The starting design is a 63-residue minibinder, with two strands followed by two helices, set against a NUDIX hydrolase from Chloroflexota.

Target: MVGKPSLLAHHKPIYAVGAVAYRYDARGRLQVLVIKKRNGYWTLPKGGVRPGEEHATALLRELREETGLVGIVEDEVAQVQYITPRRRLPRRKIVTYYLVRVALDAIAIPGAHPGEVIEQVRWVRPQGAQRRVKRKRIRNIIARAETCLRARNDQSVTESQ

Starting design: QEPTVPVFTFNPDGTVEVQDAPKLEDILEDLEEELEAADKAGAPQARIASLQRQIRETKRAMQ

Predicted complex (target, then binder):
Amino acid sequence: MVGKPSLLAHHKPIYAVGAVAYRYDARGRLQVLVIKKRNGYWTLPKGGVRPGEEHATALLRELREETGLVGIVEDEVAQVQYITPRRRLPRRKIVTYYLVRVALDAIAIPGAHPGEVIEQVRWVRPQGAQRRVKRKRIRNIIARAETCLRARNDQSVTESQ
Amino acid sequence: QEPTVPVFTFNPDGTVEVQDAPKLEDILEDLEEELEAADKAGAPQARIASLQRQIRETKRAMQ
């Protein structure tokens, strides 16, 4: 059993970033971006952070690669941590989700990569995202993002009056 | 007897949500991301094949 227990003290985390990309339609209604992967599951855009790379840079790179979109990285929504099982060397994975504001006229196009194909990219109302996304953790992240955005809008309306 | 390691979600308001363990979907997503990165980096074919095997095993376990 070569190296298994002695290497765990050198366990480096794997960092990833995910996006709750959002926009408001012409009638001011909130839309969020969801992607459908080849395995049939709907989720949020997500990708790894390279060594020395800032989270915002990684997130915008991954968003462009998966969806063709550009946006503005805003507040953190949540951070998820777990152990990714590996046969020889388990790694801690840390995924940070951020709000990303996207312009209404931006057009999302499914990215194509040799190892992973994005089948669909859709702008949906929050209810539509909740119907599509089956993973409870991702549903909760979307719901938290919606709550944050609603509170921001309520405060903005009050201050404008 | 090895304990299950939970998934933790840390929220900015200080609340923490706990899930029993990573789902097979999470594991699959992690492996697919690793395969994509390895392919882009031109990793040795043995590593590519190992990742592909792990992905197949994970997909089979999900059925």

All structures and binding outcomes here are computed, not measured.

The binder's first strand pairs with a target strand, F8 and F10 making backbone hydrogen bonds to target Q81 and Q79. Its acidic first helix faces the target's basic K46, R86, K93, R135 and R137. Each variant is built on the best design so far, the incumbent, and compared with it.

Q: Following E33→D, how does the binder compare with the starting design?

A: It is predicted to bind better, and becomes the incumbent. This first-helix position keeps its salt bridges to target K46 and K93 and adds one to K37. The shorter side chain may hold the negative charge in a better spot among these lysines.

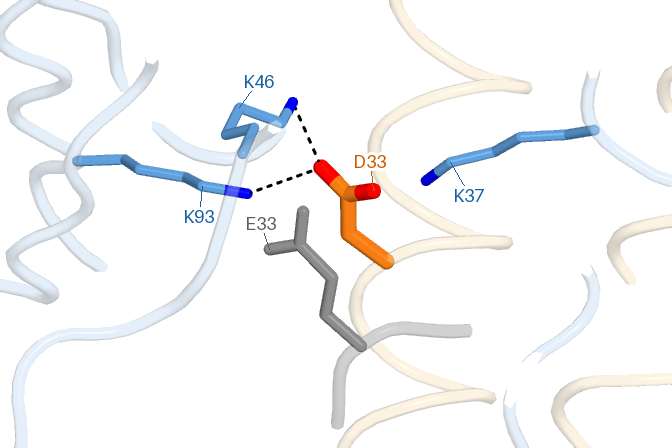
E33→D, with the old side chain gray, the new one orange and target K37, K46 and K93 blue. In every panel, a dashed line is a polar contact in that particular model; some don't hold up in repeat predictions, and the text doesn't count them.

Q: Would the D26→M variant outcompete the incumbent for the target?

A: No, it is predicted to lose by a wide margin. In the first helix, D26 forms salt bridges with target R135 and R137, which methionine cannot do. The variant has no reliable modelled placement, however, so the cause remains uncertain.

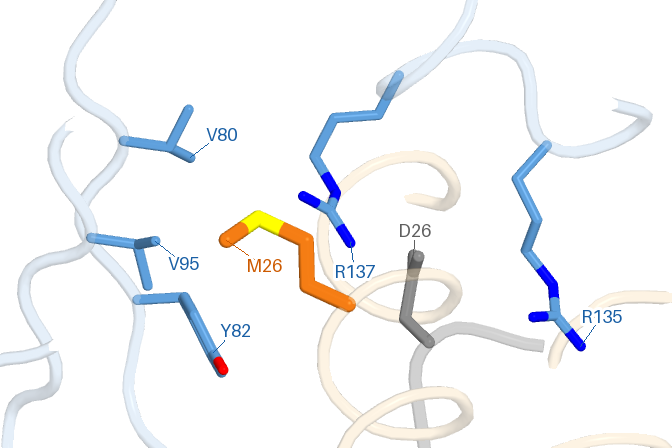
D26→M, with target Y82, R135 and R137.

Q: How does binding shift, if at all, with L28→K?

A: Predicted binding shifts downward. The first helix's L28 rests against target Y41, whereas lysine only grazes target N39. Giving up a nonpolar contact with that ring is a plausible cost.

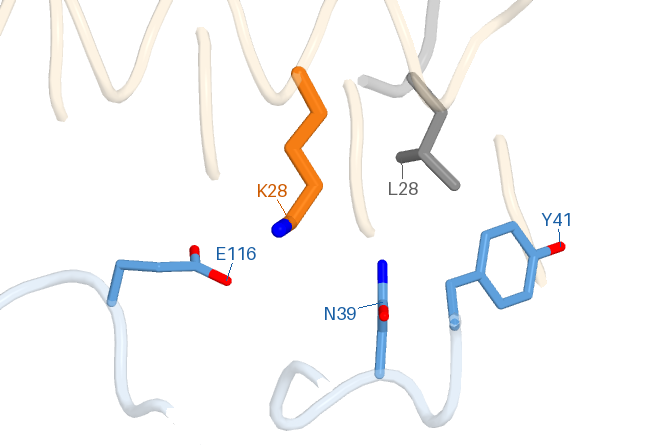
L28→K, with target N39, Y41 and E116.

Q: Is binding diminished with D13→T and D30→F together?

A: Yes, predicted binding falls sharply, and no dependable pose emerges. The binder's loop residue D13 pairs with target R144, while its helical D30 hydrogen-bonds to target Y82 and pairs with R87 and K93. Both charges disappear at once, so the blame cannot be divided.

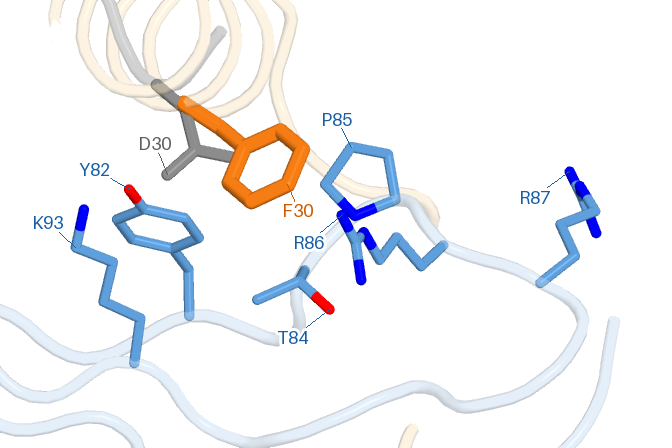
D30→F, with target Y82, T84, P85, R87 and K93.

Q: After N11→F and D39→E, how does the binder compare with the incumbent?

A: It is predicted to bind far better, and both substitutions carry forward. On the first strand, F11 trades a hydrogen bond to target R144 for packing against A78 and R144. In the first helix, E39 settles against target G115, which D39 only brushed. An aromatic ring suits alanine's methyl group and arginine's flat face, though neither substitution is tested alone.

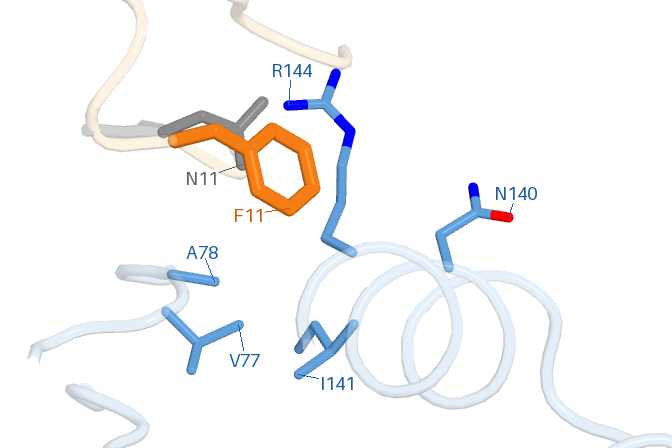
N11→F, with target V77, A78 and R144.

Q: Would the T9→F variant beat the incumbent to the target?

A: No, it is expected to lose heavily. On the first strand, T9 touches target V80. Phenylalanine also reaches R137, N140 and I141, but the binder moves, and its I27 and D30 lose packing on target R86 and P85. In this particular design, making room for the ring may cost more than it earns.

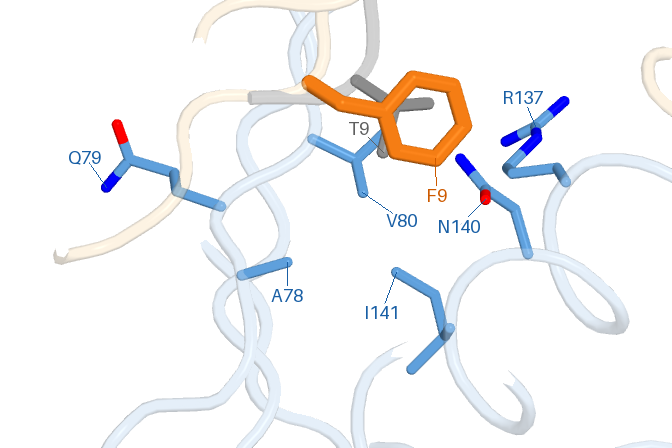
T9→F, with target V80, R137, N140 and I141.

Q: Does binding move either way with P12→M and T15→E?

A: It hardly moves in the prediction, so the incumbent stays. In the binder's loop, M12 keeps its contact with target V77, adds a backbone hydrogen bond there and reaches E76. On the second strand, E15 adds a salt bridge to target R144, which threonine simply packed against. These additions bring no evident net gain.

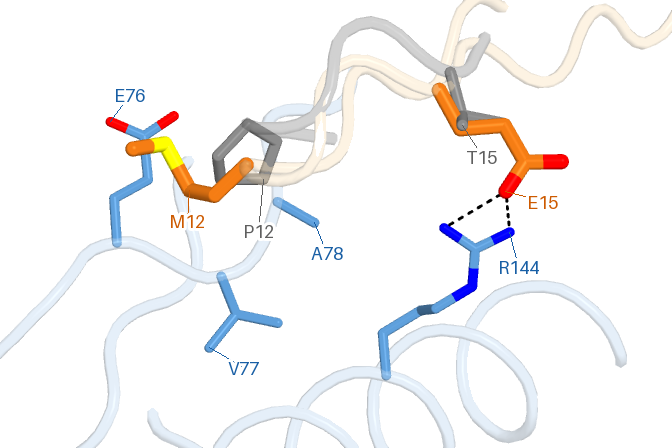
P12→M and T15→E, with target E76, V77 and R144.

Q: Is binding diminished in the D26→I variant?

A: No, predicted binding is enhanced, and this becomes the incumbent. Position 26 gives up its salt bridges to target R135 and R137 and packs against Y82 and P85, whose rings suit a branched, nonpolar side chain. The binder also shifts, and its E29 picks up target R137, perhaps compensating for the missing aspartate.

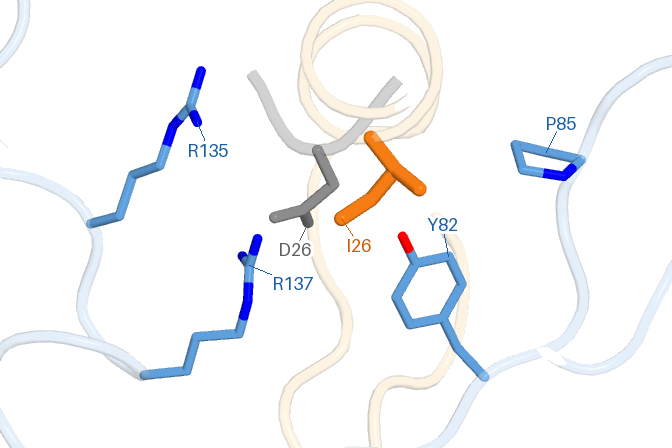
D26→I, with target Y82, P85, R135 and R137.

Q: With E29→R and E34→A, how does the binder measure up?

A: It is predicted to bind worse than the incumbent. Binder E29 pairs with target K46, R135 and R137, whereas arginine puts positive charge beside R135 and R137. Further along the helix, A34 loses the salt bridge to target R86. Either change could account for the drop.

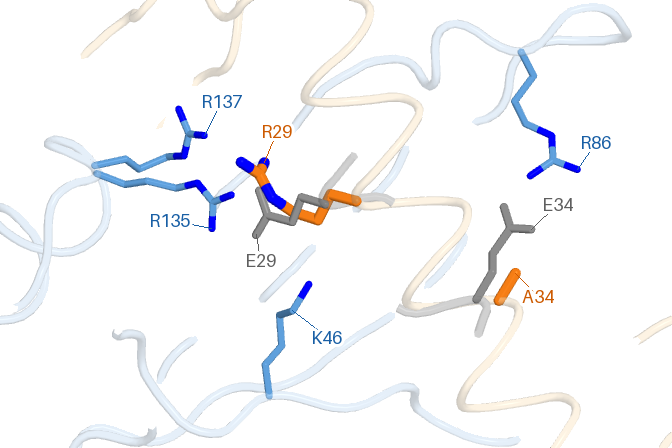
E29→R and E34→A, with target K46, R86, R135 and R137.

Q: Would a variant with I26→M and K59→L outcompete the incumbent?

A: Probably not; they are predicted to be evenly matched. M26 keeps the packing on target Y82 and P85 and adds R137. In the second helix, L59 still touches target N39 but loses the hydrogen bond. Methionine fared very badly at 26 earlier, so its effect seems to depend on the surrounding design.

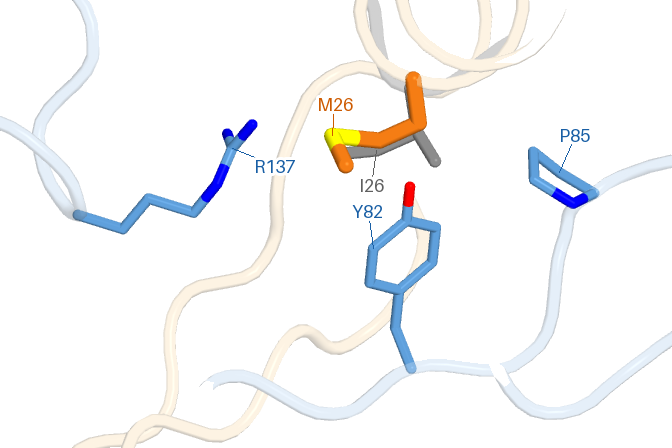
I26→M, with target Y82, P85 and R137.

Q: What shift in binding, if any, follows E29→Q and E32→Y?

A: Essentially none is predicted. Q29 replaces its salt bridges with hydrogen bonds to target Y82, R135 and R137, suggesting that a neutral polar group can serve here. One helical turn along, Y32 drops the hydrogen bonds to target N39 and Y41 and lies against R38 and N39.

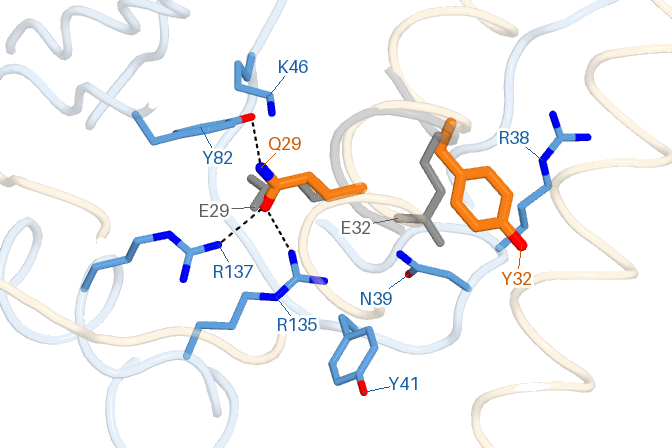
E29→Q and E32→Y, with target R38, N39, Y41, Y82, R135 and R137.

Q: Do F8→Y and E17→Y weaken binding?

A: No, computed binding is about the same. Y8 keeps the backbone hydrogen bond to target Q81, which requires no particular side chain. On the second strand, Y17 moves its hydrogen bond from target N140 to K136 and packs against both.

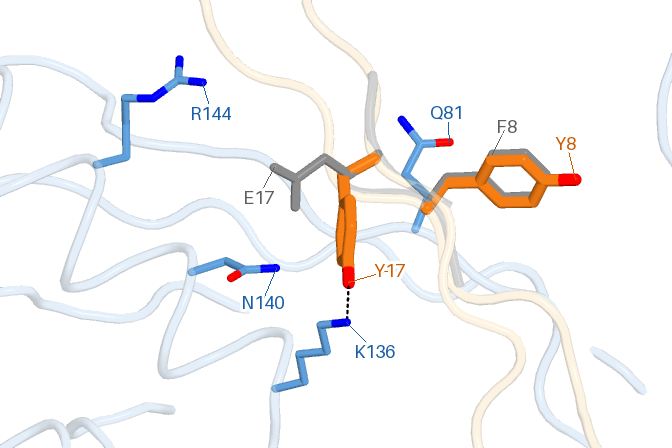
F8→Y and E17→Y, with target Q81, K136 and N140.

Q: Following E32→M and D33→W, where does the binder stand against the incumbent?

A: It is expected to bind worse. M32 touches target N39 but loses the hydrogen bonds to N39 and Y41. W33 exchanges salt bridges with target K46 and K93 for packing on A16, G47, G48 and K93. Position 32 has already lost those hydrogen bonds without evident harm, so suspicion falls on W33, though it is not isolated.

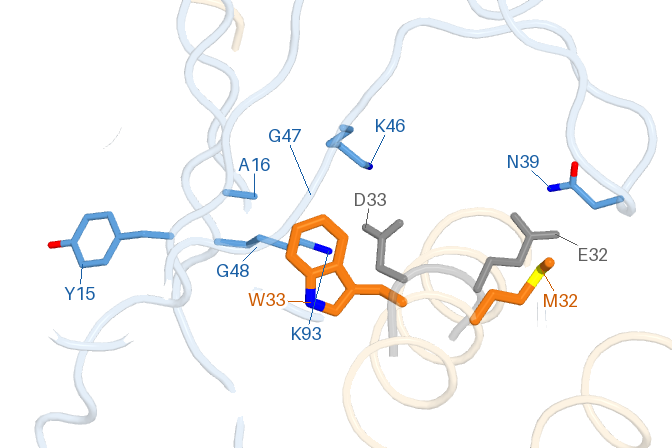
E32→M and D33→W, with target A16, N39, K46 and K93.

Q: Would the E39→R variant win the target from the incumbent?

A: Probably not; the prediction is a tie. Binder E39 now only skims target G115, while arginine packs against it. With no salt bridge at stake, charge seems to matter little here.

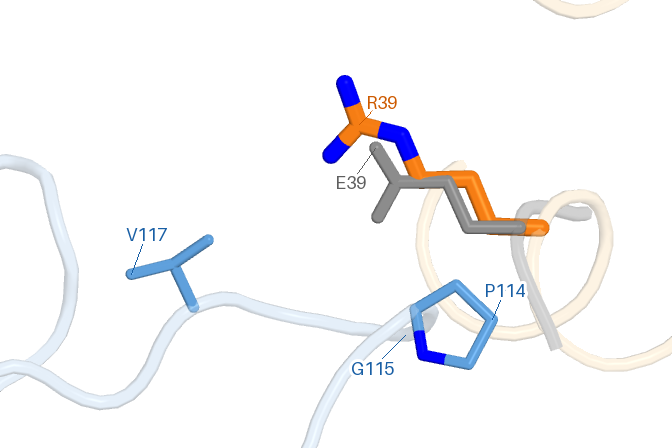
E39→R, with target P114, G115 and V117.

Q: How, if at all, does binding change with F11→N and K23→Y?

A: Modelled binding goes down. N11 regains its hydrogen bond to target R144 but loses the ring's packing on A78 and R144, and binder D13 loses its salt bridge. In the first helix, Y23 keeps its contact with target P85 and adds a hydrogen bond to that residue's backbone. The result fits a useful role for F11, although this is again a paired change.

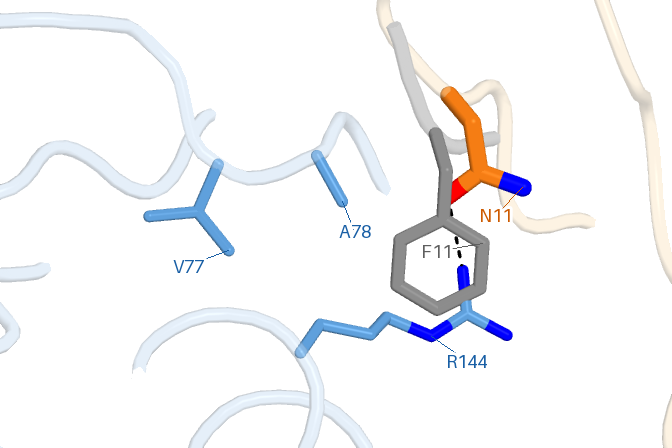
F11→N, with target V77, A78 and R144.

Q: Is binding diminished when L28→K is made on the current incumbent?

A: No, it is predicted to hold roughly steady, even with lysine near the positive target R135. L28 now merely brushes R135 and no longer rests on target Y41, so there is presumably less to lose than before.

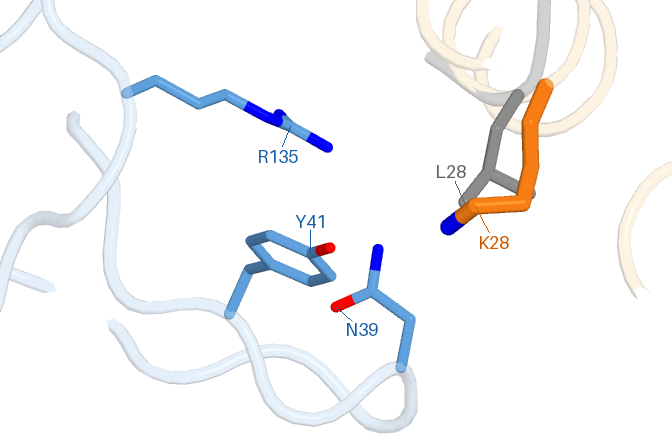
L28→K, with target N39, Y41 and R135.

Q: After T9→F and A41→S, how does the binder compare?

A: It is predicted to bind comparably. F9 again extends beyond target V80 to R137, N140 and I141, while position 41 in the first helix makes no lasting contact either way. The earlier penalty is absent, perhaps because the pose adopted with I26 accommodates the ring, though S41 could contribute.

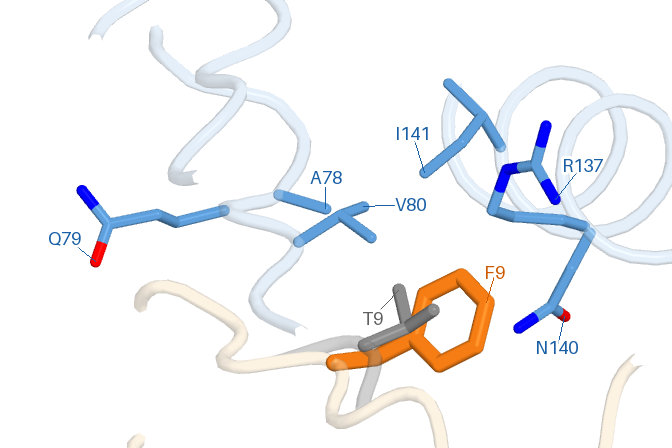
T9→F, with target V80, R137, N140 and I141.

Q: Would the E32→D variant outcompete the incumbent?

A: Probably not; their predicted binding is similar. The shorter D32 keeps the hydrogen bonds to target N39 and Y41 but loses the packing, and binder E29 lets go of target K46. Those losses appear tolerable.

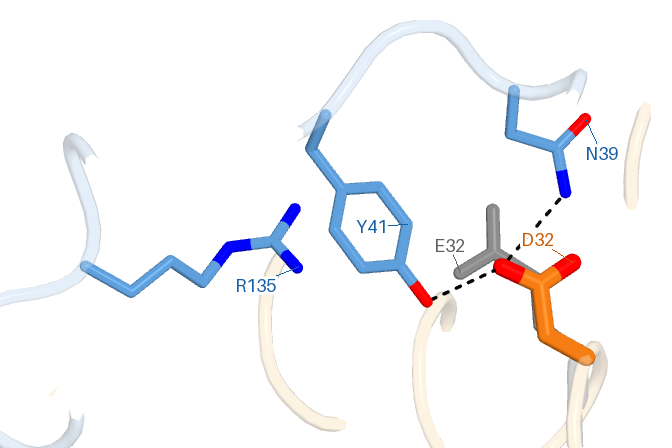
E32→D, with target N39, Y41 and R135.

The best design overall carries E33→D, N11→F, D39→E and D26→I. It is predicted to bind far better than the start, with a confidently modelled interface.

Final design: QEPTVPVFTFFPDGTVEVQDAPKLEIILEDLEDELEAAEKAGAPQARIASLQRQIRETKRAMQ

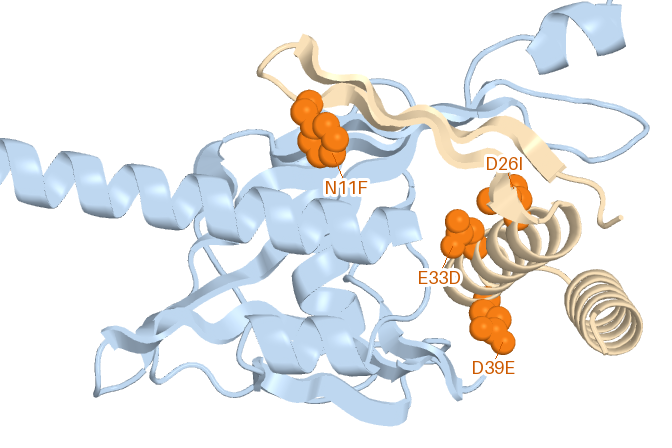
The final complex, with the target pale blue, the binder pale orange and side chains that differ from the start as orange spheres.

For this target, the predictions favor a binder strand paired through the backbone at positions 8 and 10 with target Q81 and Q79. They also favor nonpolar packing, from isoleucine at 26 against target Y82 and P85 and probably from phenylalanine at 11 against target A78 and R144.

Around that packing, they favor acidic or polar groups facing the target's positive charges. The clearest case is aspartate at 33, beside target K46 and K93. Paired substitutions suggest keeping the acids at 13, 30 and 34, and glutamate or glutamine at 29. Binder positions 32 and 39 look more permissive.

The likely things to avoid are positive charge at 29 and bulky aromatics in place of the acids at 30 and 33. Phenylalanine at 9, methionine at 26 and lysine at 28 also deserve caution: each lowers predicted binding in one setting and appears merely tolerated in another.